Substitutions in a nanobody designed against a Corynebacterium HNH endonuclease signature motif containing protein

Target, the Corynebacterium protein or possibly one domain of it: MDQAAMRVSPAYSTPPLIGAYVEGRDGVCRWPGCNRPAFSCQKDHRIDFSEGGKTTAGNLASLCQHHHNIKTDRSAFYIMDPHSGDIVWLFQDGRWEYDEPQGPLATKNKNWALTVAQAIAARRRNAAKERTDT

Starting nanobody, numbered sequentially along the chain: EVQLVESGGGLVQPGGSLRLSCTTSTSSRLVLNMGWYRQAPGKQRELVASINVFRTTDYADSMKGRFTISRDNARNTVFLEMNNLTTEDTAVYYCNAELISVSGEIGDYWGQGTQVTVSS

Computed backbone of the complex, before any changes:
């Protein structure tokens, strides 16, 4: 199980070992208050695969189909600390909520300084690419 | 739609203290990071300190121990407490904020600058 936390896959689809670790970390859908079991959820990329996000446990979050659709439609946004799996959600009305993974494999090791810096840098790289592509 | 309002600059004697504040107004975005930069005449703008929404701080090495950054998330306000000031701290101080929308779009915003002058 701990080996899966460090695995990197170059593919979009989630290898079974990485998927099992993510499910064991999350326990349930990561939308605040959702109780859909993680094993019945999709694995959402924290940093989109099309934007260079790797298929790793630290870049995947369990979202049920309903909440995955809301995130994909950009009606909500989240930032996840890849080490702990802690998430901050931003909603359309400007509210935000903190969510901790609920599964038995969850850890408390987090580095929000690095995680916030990386999230900002990743989004800036995407915006710069869009300008140069036009 | 996003506005940064700075206050707290002024004239102070060497060894004195000042407290800068900056409020970011927004209704629909998360203020991920706020910070202070400074620019003395003829010099490049340099980081003084920054603080993210989880209150994790980053200080330029020369500021450690003398300056303290903090933030009030409910008001989206960042503070810089500057102690034991010297003439080398004389500069225009700029508030910076980095915001993210529900679409994942990053915005980078700057205040107008507030003058800090350390002089006897």
């Amino acid at each position: 199980m701990d080996q899966a936390a460090m695995r990197v896959s170059p593919a979009y689809s989630t290898p079974p070992l990485i998927g099992a670790y993510v499910e064991g970390r999350d326990g349930v859908c990561r939308w605040p208050g959702c109780n859909r079991p993680a094993f019945s959820c999709q694995k959402d990329h924290r940093i989109d695969f099309s934007e260079g996000g790797k298929t790793t446990a630290g870049n995947l979050a369990s979202l049920c189909q309903h909440h995955h659709n809301i995130k994909t439609d950009r009606s909500a946004f989240y930032i996840m600390d890849p080490h702990s799996g802690d998430i901050v959600w931003l909603f359309q009305d400007g509210r935000w909520e903190y969510d901790e993974p609920q599964g038995p494999l969850a850890t408390k090791n987090k580095n929000w300084a690095l995680t916030v810096a990386q999230a900002i840098a990743a989004r800036r790289r995407n915006a710069a690419k869009e300008r140069t592509d036009t | 739609e996003v506005q940064l309002v700075e206050s707290g600059g002024g004239l102070v004697q060497p060894g004195g203290s000042l407290r800068l504040s900056c409020t970011t107004s927004t209704s629909s975005r998360l203020v991920l990071n706020m910070g202070w930069y400074r620019q003395a005449p003829g010099k490049q703008r340099e980081l003084v300190a920054s603080i993210n929404v989880f209150r994790t701080t980053d200080y330029a090495d020369s500021m450690k121990g003398r300056f303290t950054i903090s933030r009030d998330n409910a008001r989206n306000t960042v503070f810089l407490e500057m102690n034991n000031l010297t003439t080398e701290d004389t500069a225009v101080y700029y508030c910076n904020a980095e915001l993210i929308s529900v679409s994942g779009e990053i915005g980078d915003y700057w205040g107008q600058g507030t003058q800090v002058t350390v002089s006897s």

Every structure here was computed, and every effect rests on a prediction model's score for the interface, with nothing measured.

1. The first substitution was leucine 32 to tyrosine, in the binder's CDR1. In the starting design, which served as the baseline, the leucine rested against the target's Ile79 and Ile120. The predicted effect was strongly negative. The variant could not be placed on the target with confidence, perhaps because a rigid phenol ring fitted poorly between these aliphatic side chains.

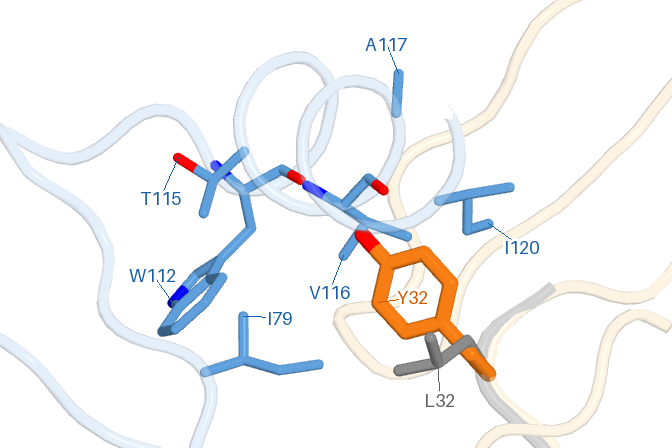
Leucine 32 to tyrosine, overlaid on the earlier pose near Ile79, Val116 and Ile120, with the old side chain gray, the new one orange and target residues blue. Throughout, dashed lines are the polar contacts of just the one model drawn; some don't hold up in repeat predictions, and the text doesn't count them.

2. The same contact with Ile79 and Ile120 was altered by changing leucine 32 to tryptophan. This variant underperformed badly in silico and had no reliable pose. The failure of both aromatics suggested that space was limited between the target's strand and helix.

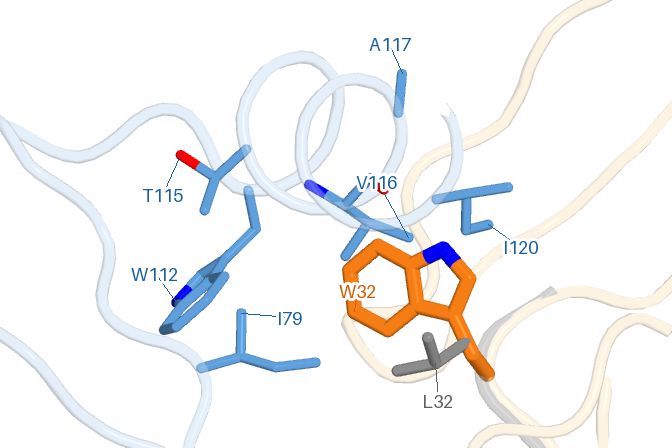
Leucine 32 to tryptophan, overlaid on the earlier pose near the target's Ile79, Val116 and Ile120.

3. In CDR3, serine 101 to glycine removed a side chain that only grazed the target's Phe77 and Leu90. The substitution was predicted to be very damaging, and the binding mode became uncertain. Such slight contacts did not explain the loss. Glycine permits more backbone conformations and may have loosened the loop.

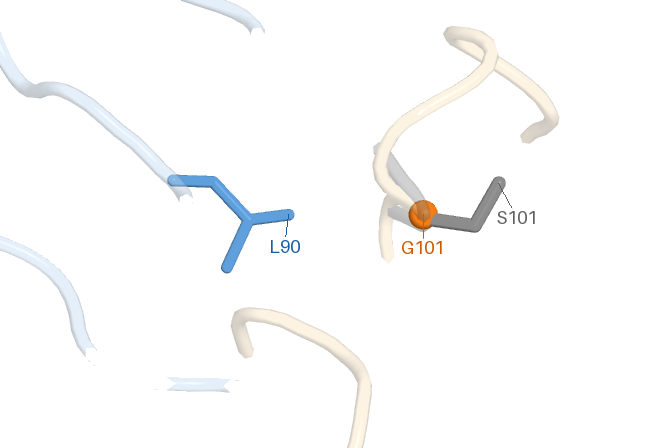
Serine 101 to glycine, beside the target's Leu90.

4. Asparagine 52 to tyrosine changed a CDR2 residue that lay against Val116 on the target's helix. By the score, the variant was far inferior. No dependable pose emerged, and one possible reason was that the ring needed more room than the helix surface allowed.

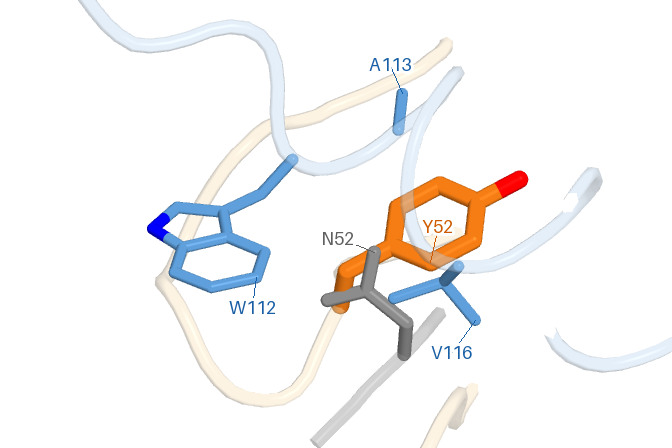
Asparagine 52 to tyrosine, near the target's Trp112, Ala113 and Val116.

5. Valine 102 to isoleucine added one carbon to a CDR3 residue nestled against the target's Ala76, Leu90, Phe91 and Gln92. The predicted effect was large and negative. Isoleucine kept the contacts with Ala76, Phe91 and Gln92 but exchanged Leu90 for Ser75. That shift suggested a snug site, although it hardly accounted for the size of the penalty.

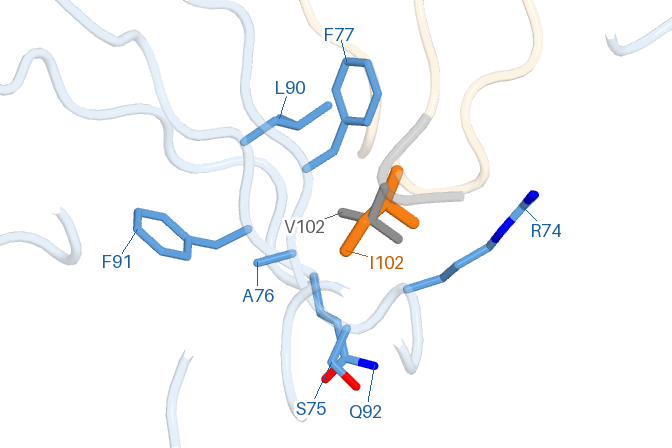
Valine 102 to isoleucine, among the target's Ser75, Ala76, Leu90, Phe91 and Gln92.

6. Serine 27 to lysine altered a CDR1 position that brushed the target's Asp93 and Gly94. It was predicted to be tolerated, with essentially no change, and was not carried forward. The lysine found no lasting partner despite the nearby acid, while the binder's Ser28 gained a hydrogen bond to the backbone of the target's Gln92. Position 27 appeared too peripheral to matter much.

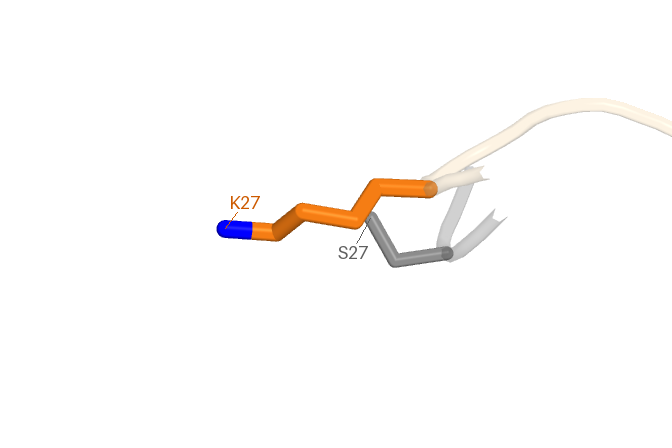
Serine 27 to lysine, with no target residue close enough to be drawn.

7. The next variant changed leucine 30 to tryptophan, where CDR1 met Leu90 and Trp96 on the target's strands. It was markedly inferior by the score, and its placement was unresolved. The indole was hydrophobic enough for this patch but was probably too bulky for the space the leucine had filled.

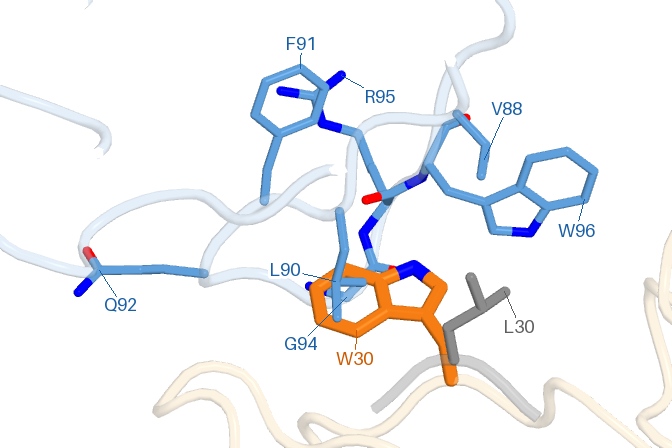
Leucine 30 to tryptophan, overlaid on the earlier pose near the target's Leu90 and Trp96.

8. Glutamate 98 to phenylalanine replaced a CDR3 residue that touched the target's Ile120 and formed a salt bridge with Arg124. The variant outperformed the starting design in silico and became the baseline. The ring lay against Ala119, Ile120 and Arg123 of the helix. Elsewhere in the binder, Leu32 moved its contact from Ile120 to Val116, Asn33 reached Ile120, and the framework residue Tyr37 gained a hydrogen bond to Arg124. Ile106 lost its contact with Ile120, and Gly104 its backbone hydrogen bond to Arg123. Covering the helix's nonpolar surface, which includes the aliphatic stem of an arginine, apparently outweighed the lost salt bridge, especially as Arg124 still had polar partners.

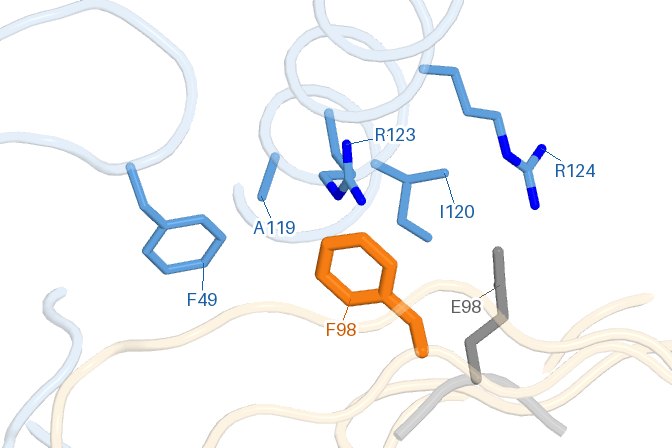
Glutamate 98 to phenylalanine, near the target's Ala119, Ile120, Arg123 and Arg124.

9. With Phe98 in place, the next substitution was valine 102 to lysine. In this baseline the valine contacted the target's Ala76, Phe91 and Gln92. The change was predicted to be severely damaging. The nanobody adopted a different pose, in which Lys102 touched Ala113 and made a backbone-to-backbone hydrogen bond with Trp112. As with isoleucine, the original site seemed unable to accept a longer side chain, and the charge may have added to the mismatch.

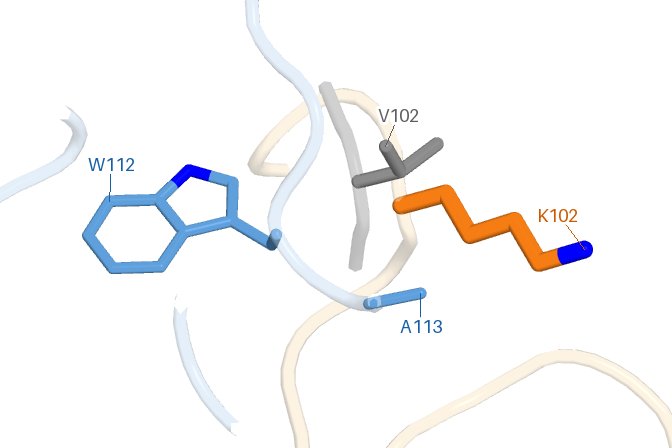
Valine 102 to lysine, with the old binder overlaid on the new pose beside the target's Trp112 and Ala113.

10. Aspartate 108 to asparagine neutralized a CDR3 side chain that formed a salt bridge with the target's Arg124. The variant fell far below the baseline in silico and yielded no trustworthy pose. Because the two residues are nearly the same size, the missing charge was the likely cause. With Glu98 already gone, this had been the remaining acidic partner of Arg124.

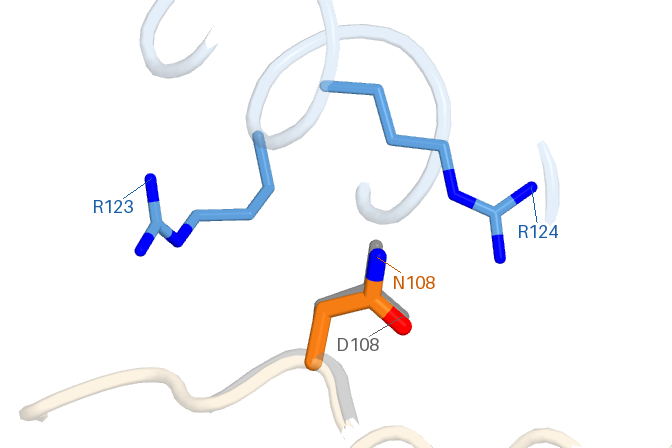
Aspartate 108 to asparagine, overlaid on the earlier pose near the target's Arg123 and Arg124.

11. Glycine 104 to leucine introduced a side chain where CDR3 had only skimmed the target's Phe77. The predicted effect was sharply negative, and the model could not settle on a complex. The leucine may have crowded the target, or the loop may have needed a backbone shape most accessible to glycine.

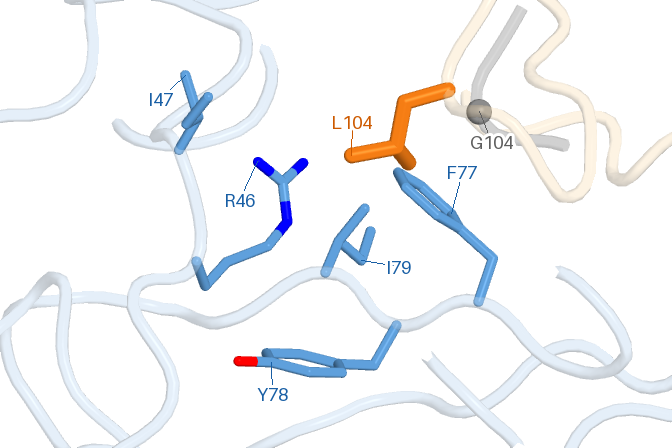
Glycine 104 to leucine, overlaid on the earlier pose near the target's Ile47, Phe77 and Ile79.

12. Phenylalanine 54 to tyrosine added a hydroxyl to the CDR2 ring that sat among the target's Val88, Tyr98 and Trp112. This variant was greatly inferior by the score and lacked a credible pose. In that largely nonpolar pocket, the hydroxyl may have found neither room nor a hydrogen-bonding partner.

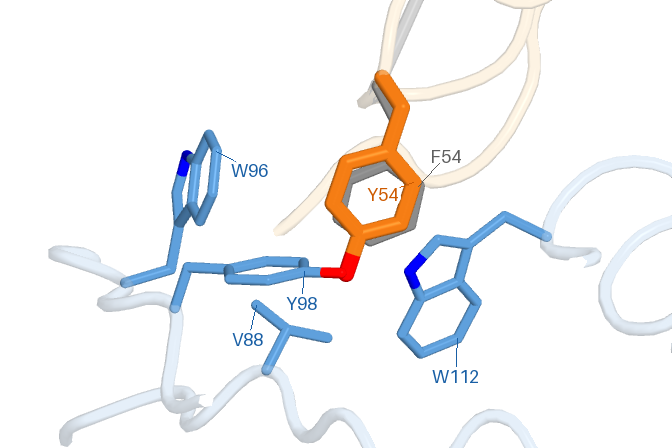
Phenylalanine 54 to tyrosine, overlaid on the earlier pose among the target's Val88, Trp96, Tyr98 and Trp112.

13. Phenylalanine 54 to histidine offered a smaller ring at the same contact with Val88, Tyr98 and Trp112. It was predicted to be highly damaging, again leaving the pose in doubt. Excess size could not explain both results. Tyrosine and histidine each brought polar atoms, which suggested that the pocket favored a purely hydrocarbon ring.

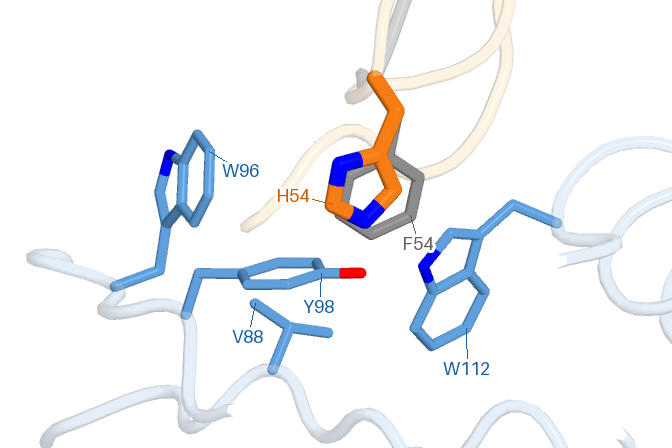
Phenylalanine 54 to histidine, overlaid on the earlier pose among the target's Val88, Trp96, Tyr98 and Trp112.

14. Glycine 104 to phenylalanine put a ring at the position that lightly touched the target's Phe77. The variant underperformed by a wide margin in silico. No convincing pose supported an aromatic pairing. Together with the leucine result, this pointed to a need for glycine's small size or backbone freedom.

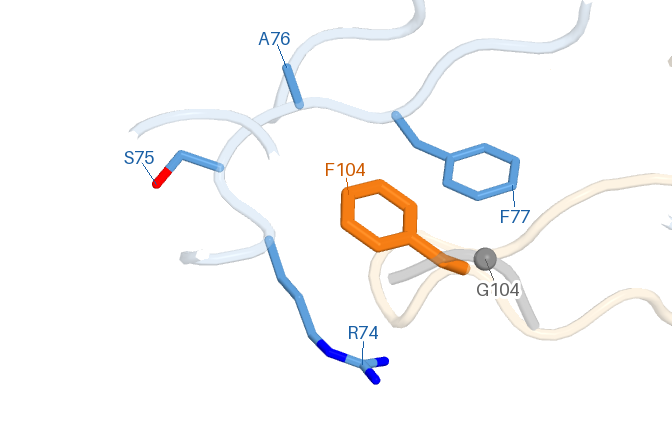
Glycine 104 to phenylalanine, overlaid on the earlier pose near the target's Arg74, Ser75, Ala76 and Phe77.

15. Aspartate 108 to glutamate lengthened the acid paired with the target's Arg124. The substitution was predicted to be advantageous and joined Phe98 in the baseline. The salt bridge persisted, although the binder's Asn96 lost a hydrogen bond to the same arginine. The contacts alone did not explain the gain, but the extra methylene may have allowed a more relaxed ion pair. The contrast with asparagine supported a need for negative charge here.

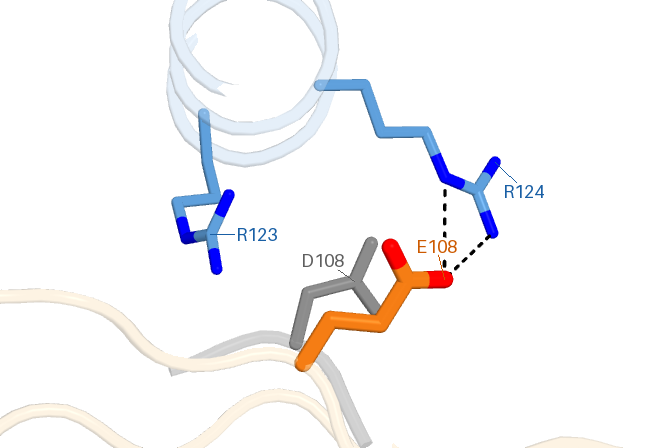
Aspartate 108 to glutamate, beside the target's Arg123 and Arg124.

16. Isoleucine 106 to tyrosine changed a CDR3 residue that leaned on the target's Ala119 and Arg123 and hydrogen-bonded to Arg123 through its backbone. The variant was about level with the baseline by the score and was not retained. Tyrosine preserved all these interactions, and the binder's Ser28 gained a hydrogen bond to the backbone of the target's Gln92. Position 106 seemed to have room for a ring without benefiting from one.

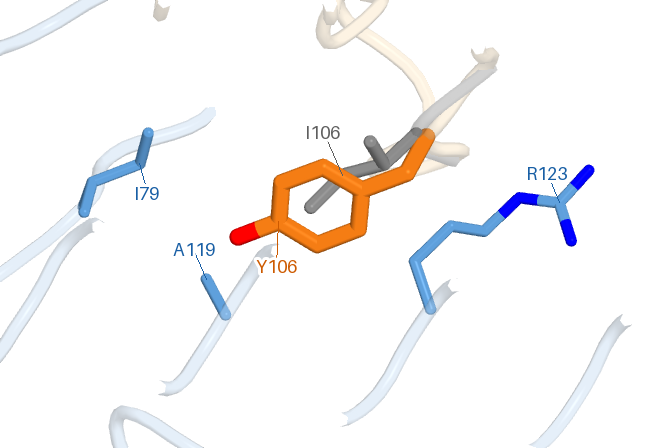
Isoleucine 106 to tyrosine, near the target's Ile79, Ala119 and Arg123.

The best design carried two substitutions, glutamate 98 to phenylalanine and aspartate 108 to glutamate. It outperformed the starting nanobody in silico, and its interface was predicted with moderate confidence.

Final nanobody: EVQLVESGGGLVQPGGSLRLSCTTSTSSRLVLNMGWYRQAPGKQRELVASINVFRTTDYADSMKGRFTISRDNARNTVFLEMNNLTTEDTAVYYCNAFLISVSGEIGEYWGQGTQVTVSS

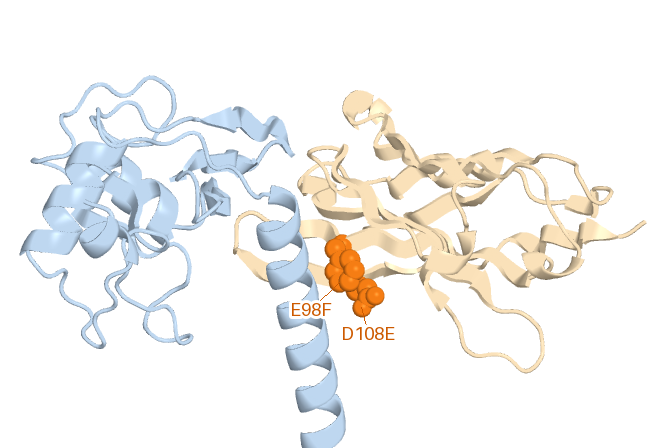
The final complex, with the target pale blue, the binder pale orange and the side chains of Phe98 and Glu108 as orange spheres.

Against this target, the predictions favored close nonpolar packing together with a charged contact. On the helix, they favored the binder's Phe98 over the target's Ile120, Arg123 and Arg124, and an acid at binder position 108, preferably glutamate, to pair with Arg124. The binder's Tyr37 added a hydrogen bond to that arginine, and position 106 accepted either isoleucine or tyrosine beside Ala119 and Arg123.

Where the strands and helix met, the predictions favored the binder's nonpolar Phe54 among the target's Val88, Tyr98, Trp112 and Val116. Compact aliphatic residues suited the other tested hydrophobic sites: the binder's Leu30 against Leu90 and Trp96, Leu32 against Val116, and Val102 against Leu90, Phe91 and Gln92. The binder's Val53 and Ile100 also packed on the strands but were never varied.

The changes to avoid in the binder were large rings at positions 30, 32 and 52, polar rings at 54, longer side chains at 102 and loss of the charge at 108. The predictions also favored keeping Ser101 and Gly104, which made little contact but may have maintained the shape of CDR3.